Interviewer: The target is an ArsR family transcriptional regulator from Actinomycetota: MTDSIVVEMRRDPPHAMEDSLRILSAISDPVRWSVLRRLSLKDECVCDLQEALDVAPNLLSYHLKVLRDANLVTATRRGRWMDYALAPGVYDTLIAALPVNSADESDSACSSEQVVNSPQGGVSR

The starting design is a 65-residue minibinder: GVIAEVKARLAAEAEKIENPEDLRAFKNFRFYAVDEYSDEIESPEDFLEVFDYARRLIEEKRRAL

Structure prediction before any mutation:
């Protein structure tokens, strides 16, 4: 029982690193950056996003897939419409993806991360 | 395959377009239809093919309205 509690160093590349790289890459694009900024103000239907960003619809669809796959946005269907919103906890997800160690060496009061919740940023984890 | 299935759904939905509001709803439906198959549509060429087909449907319906 207690021997299974012994702390072990993880030796394989952690899935967390791959997830972090996917997340950071997902925001590293002018269109995807603009999508996230607009959704921070309000939820929008996909056609309003497309018109506001002046991006070809196939490209917007691709960018939205990248953001969805990174769990930064959510899509919901409302009758004939498709609405996008920031994912719950999106900013906590982004902060957690940064290449910092907040568990041992940084007891930052600003970020008590490690939680699946939080107001704007909470929970992915 | 999947692309042909998405195109068939686009064509069927386009038949419902009778006014500008229907056309706007159809423009939303393009994203909806692709989203239903998003795990199976990954190549940039597939995205382009689907939306190019939808663009042609929109042009035809816009001229008819």
């Amino acid at each position: 029982m207690t021997d299974s509690i012994v702390v072990e160093m993880r030796r394989d590349p952690p899935h967390a690193m791959e997830d972090s790289l996917r997340i950071l890459s997902a925001i590293s694009d002018p269109v995807r950056w603009s999508v996230l900024r607009r959704l921070s103000l309000k939820d929008e239907c996909v056609c309003d996003l497309q018109e506001a960003l002046d991006v070809a619809p196939n490209l917007l669809s691709y960018h939205l897939k990248v953001l969805r796959d990174a769990n930064l946005v959510t899509a919901t269907r409302r009758g004939r419409w498709m609405d996008y919103a920031l994912a719950p906890g999106v900013y906590d997800t982004l902060i957690a993806a940064l290449p910092v160690n907040s568990a041992d060496e940084s007891d930052s009061a600003c970020s008590s991360e490690q939680v699946v919740n939080s107001p704007q940023g909470g929970v992915s984890r | 395959g999947v692309i042909a299935e998405v195109k068939a759904r686009l064509a069927a939905e386009a038949e419902k377009i009778e006014n500008p509001e229907d056309l706007r709803a159809f423009k939303n439906f393009r994203f909806y239809a692709v989203d239903e198959y998003s795990d199976e549509i990954e190549s940039p060429e597939d995205f382009l093919e689907v939306f190019d087909y939808a663009r042609r449907l929109i042009e035809e319906k816009r001229r008819a309205l």

How does it sit?

Designer: Its second helix supplies most of the interface. Binder F31 rests among target V46, Q50, P57, L60 and S61, while binder D22, D35 and E36 pair with target arginines. From the third helix, F47 and F51 cover parts of the target between P57 and K65. All structures and binding outcomes here are predictions, with no affinity measurements behind them.

Interviewer: The first step combines Y32I and D52S. What happens?

Designer: The pair comes out far ahead in the prediction and becomes the parent, the design we build on. In helix 2, isoleucine keeps tyrosine's contact with target R77 and adds hydrophobic M82, though binder D35 loses its salt bridge to R77. Position 52, in helix 3, makes no steady contact either way. The new packing may explain the gain, but neither substitution is tested alone.

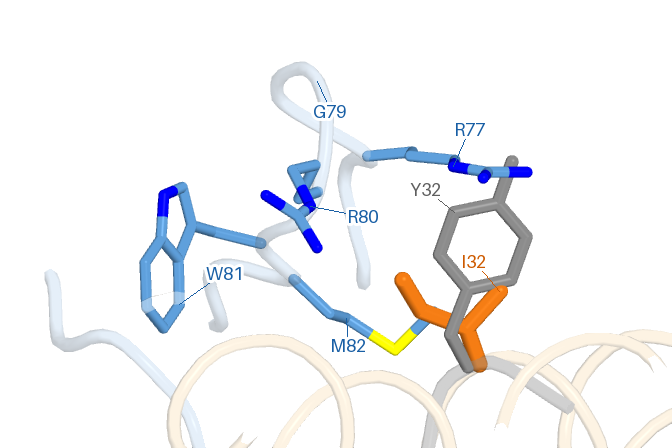
Y32I beside target R77, W81 and M82, with the old side chain gray, the new orange and target residues blue. Each close-up shows one of several predicted models, with close polar atoms joined by dashes; the text follows the consensus of the predictions, so the two can differ.

Interviewer: What about D22Q?

Designer: It comes out behind. Neutral glutamine gives up the salt bridge to target R80. Binder N28 also loses its hydrogen bond to the target's M82 backbone, and binder F31 its contact with target S61.

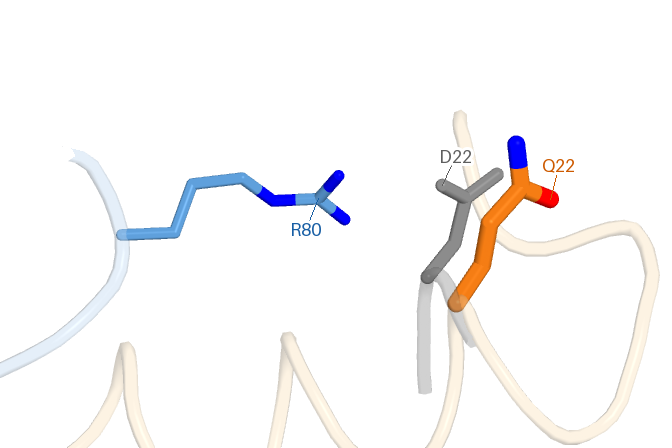
D22Q with target R80.

Interviewer: And A64Q?

Designer: The prediction puts it level with the parent, which stays. Neither side chain engages the target from this end of helix 3.

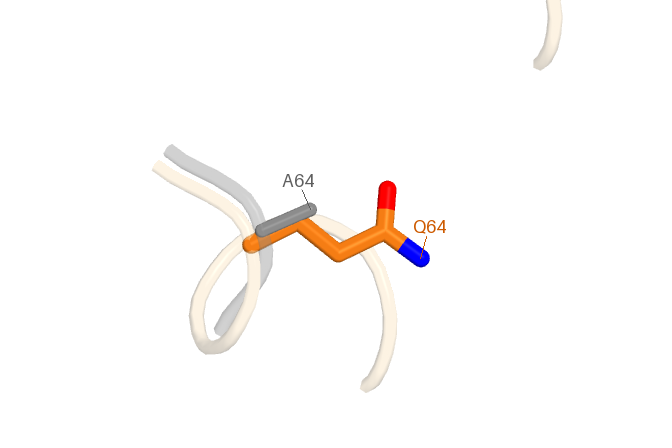
A64Q, with no target residue near enough to draw.

Interviewer: How does D22G fare?

Designer: It falls behind the parent. Glycine and glutamine are very different, yet both forfeit the bridge to target R80, suggesting that the negative charge matters.

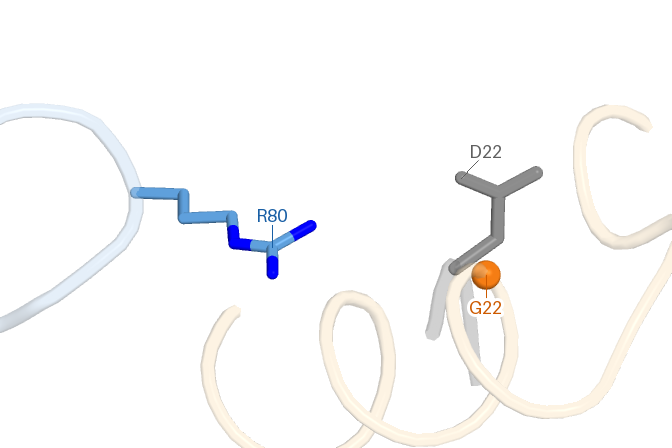
D22G with target R80.

Interviewer: What does E36Q do?

Designer: It comes out about even and is not kept. A salt bridge from helix 2 to target R77 dwindles to a glancing contact, so this charge pair seems dispensable.

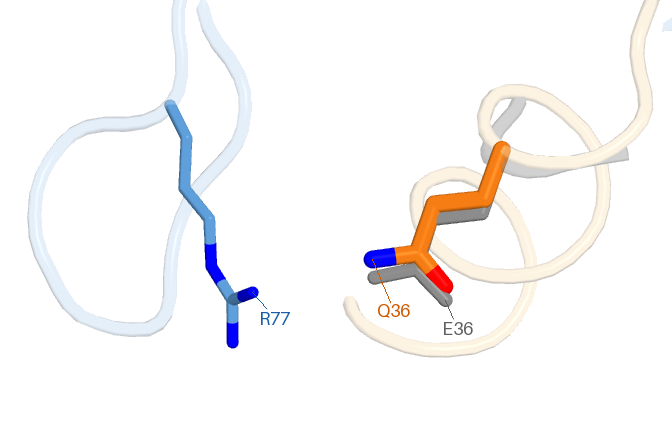
E36Q with target R77.

Interviewer: And I41F?

Designer: That substitution lands far behind in the prediction. This loop isoleucine only grazes target K65, yet with phenylalanine the binder cannot be placed reliably. The contacts don't explain it; perhaps the ring disturbs the binder's own packing.

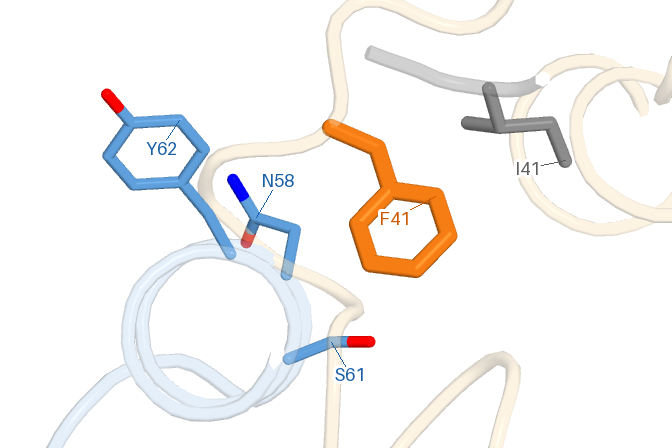
I41F laid onto the parent's pose, with target N58, S61 and Y62.

Interviewer: What comes of F31Y?

Designer: It is roughly level, so phenylalanine stays. Tyrosine still lies against target V46, P57 and S61, though no longer L60. Either aromatic ring appears to suit this patch.

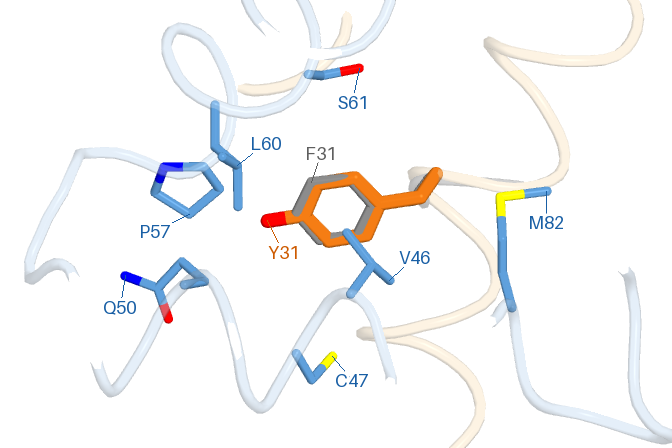
F31Y among target V46, P57, L60 and S61.

Interviewer: How about D35N?

Designer: This step comes out ahead in the prediction and gives the new parent. In helix 2, asparagine trades the salt bridge with target R68 for a hydrogen bond and still touches target M82. Binder S38 gains a hydrogen bond to R68 too. The neutral amide may allow a better arrangement of polar groups around that arginine.

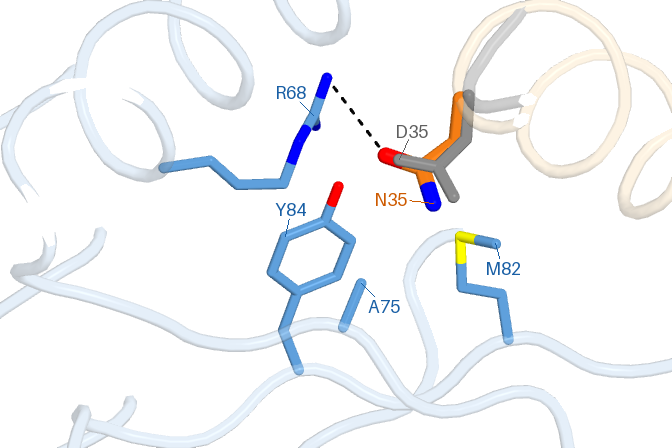
D35N with target R68, A75, M82 and Y84.

Interviewer: And K27V?

Designer: It comes out far behind. Lysine just brushes target C47; valine makes no steady contact, and neighbouring binder N28 loses its hydrogen bond to the target's M82 backbone. Valine is a poor helix former and may unsettle this stretch of helix 2.

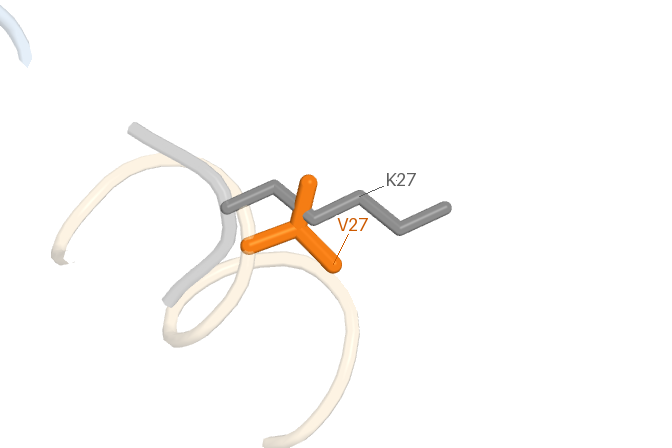
K27V, with no target residue close enough to show.

Interviewer: What happens with I32L?

Designer: The prediction places it behind. In the parent, isoleucine reaches target R77, W81 and M82, whereas leucine misses W81. Since the two are the same size, the position of the branch probably matters.

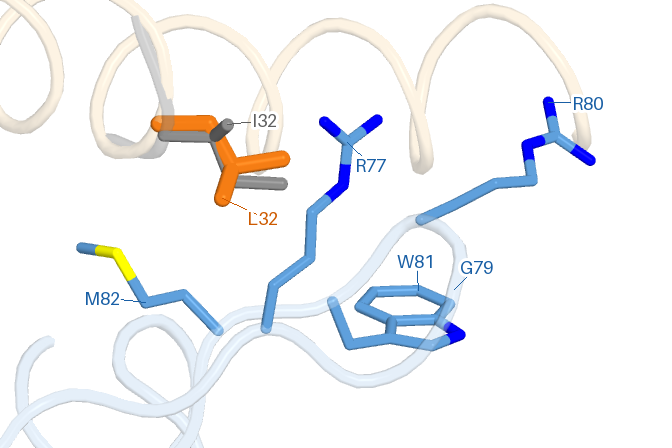
I32L beside target R77, W81 and M82.

Interviewer: And L48Y?

Designer: Level, and the parent stands. Both side chains skim target N58 from helix 3. Binder R24 picks up contact with target W81, without evident benefit.

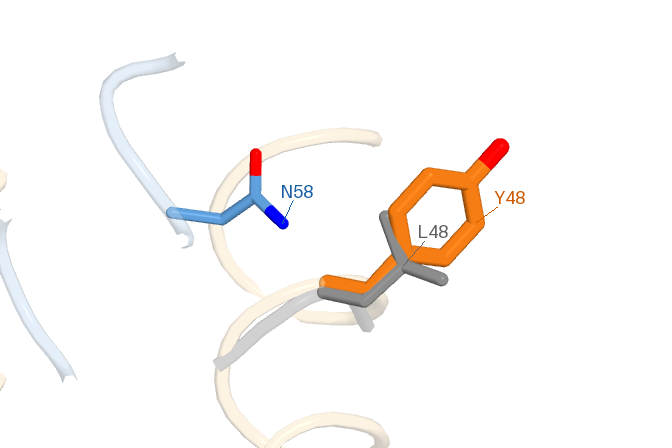
L48Y with target N58.

Interviewer: Where does R30L land?

Designer: Far behind in the prediction. Arginine lies against target P57 from helix 2, and the leucine variant has no dependable placement. That contact alone hardly explains so large a drop; arginine's length or charge may contribute.

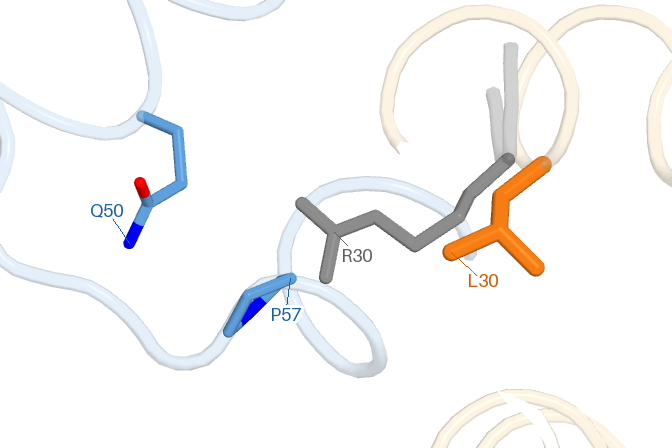
R30L with target Q50 and P57.

Interviewer: What about F47H?

Designer: It comes out ahead and is carried forward. Histidine keeps a ring against target S61, Y62 and K65, gives up contact with N58, and adds a hydrogen bond to S61. A ring that can hydrogen-bond plausibly suits this fairly polar surface better.

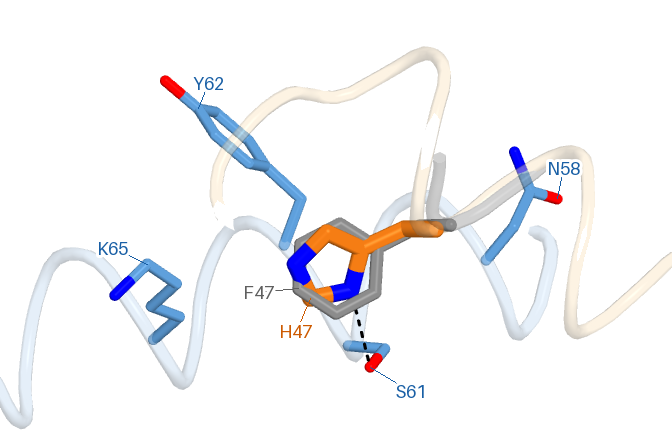
F47H among target N58, S61, Y62 and K65.

Interviewer: And S43Q?

Designer: The prediction is essentially unchanged, so serine stays. Either loop residue only grazes target Y62, and binder H47's added contact with target N58 brings no clear gain.

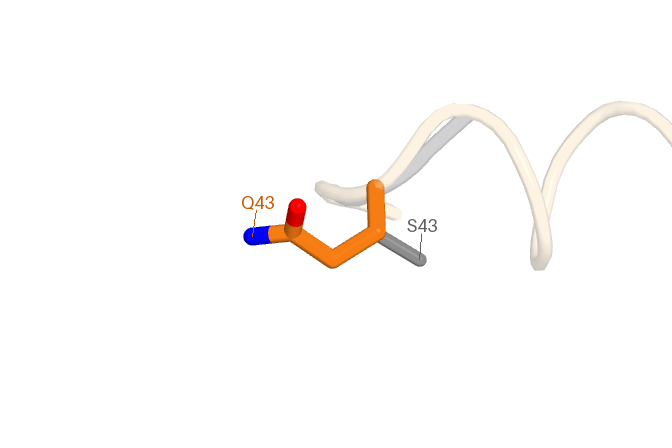
S43Q, with no target residue within drawing range.

Interviewer: How does F51V fare?

Designer: It comes out far behind. Phenylalanine spans target P57, N58 and S61, while valine leaves the binder's position uncertain. The smaller side chain probably cannot cover that surface from helix 3.

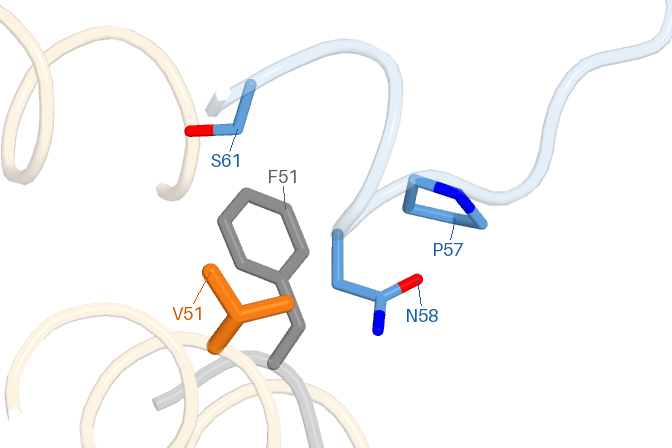
F51V with target P57, N58 and S61.

Interviewer: And A25V?

Designer: About even with the parent, and not kept. Both residues sit against target R80 and W81 from helix 2, so the extra bulk seems merely tolerated.

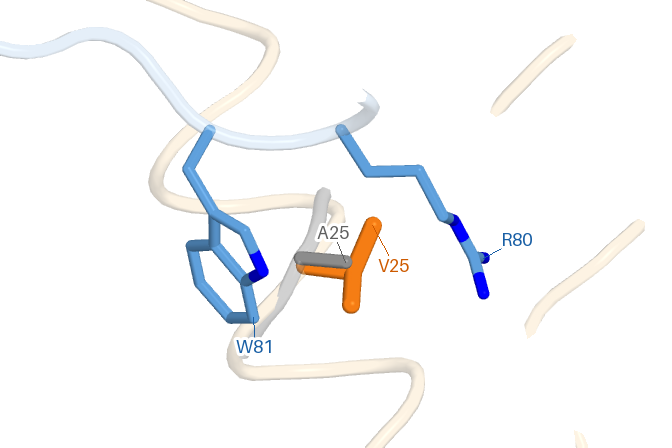
A25V with target R80 and W81.

Interviewer: Which design is best overall?

Designer: The one carrying Y32I, D35N, F47H and D52S. It comes out far ahead of the start in the prediction, with a confidently modelled interface. Its sequence is: GVIAEVKARLAAEAEKIENPEDLRAFKNFRFIAVNEYSDEIESPEDHLEVFSYARRLIEEKRRAL

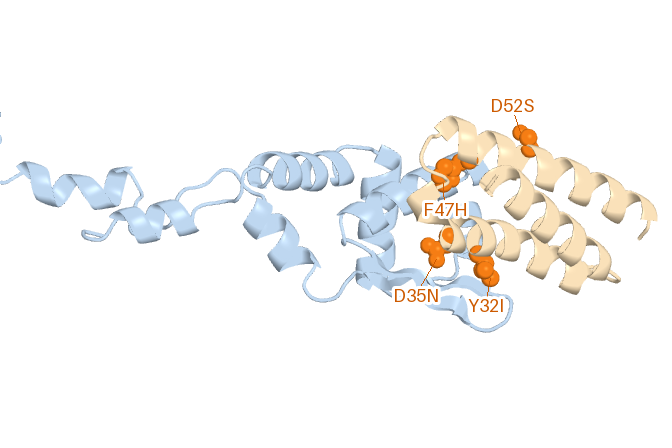
The whole final complex, with the target pale blue, the binder pale orange and side chains that differ from the start as orange spheres.

Interviewer: So what does this target want from a binder?

Designer: The predictions favor an interface carried by helices 2 and 3, with aromatic rings at binder positions 31 and 51 around target P57 and S61. Phenylalanine or tyrosine serves at 31. At 32 they favor isoleucine, fitted against target R77, W81 and M82.

Among the polar contacts, they favor aspartate at binder 22 facing target R80, asparagine at 35 joining binder S38 at target R68, and histidine at 47 hydrogen-bonding to target S61. The bond from binder N28 to the target backbone also looks worth preserving. Salt bridges differ in value: the one at binder 22 appears important, the one at 36 optional, and the one at 35 better replaced by hydrogen bonds.

In the binder, the predictions argue against removing the charge at 22, using leucine at 32 or shrinking F51 to valine. They also favor keeping K27, R30 and I41, where the substitutions tried cost far more than those residues' modest target contacts would suggest.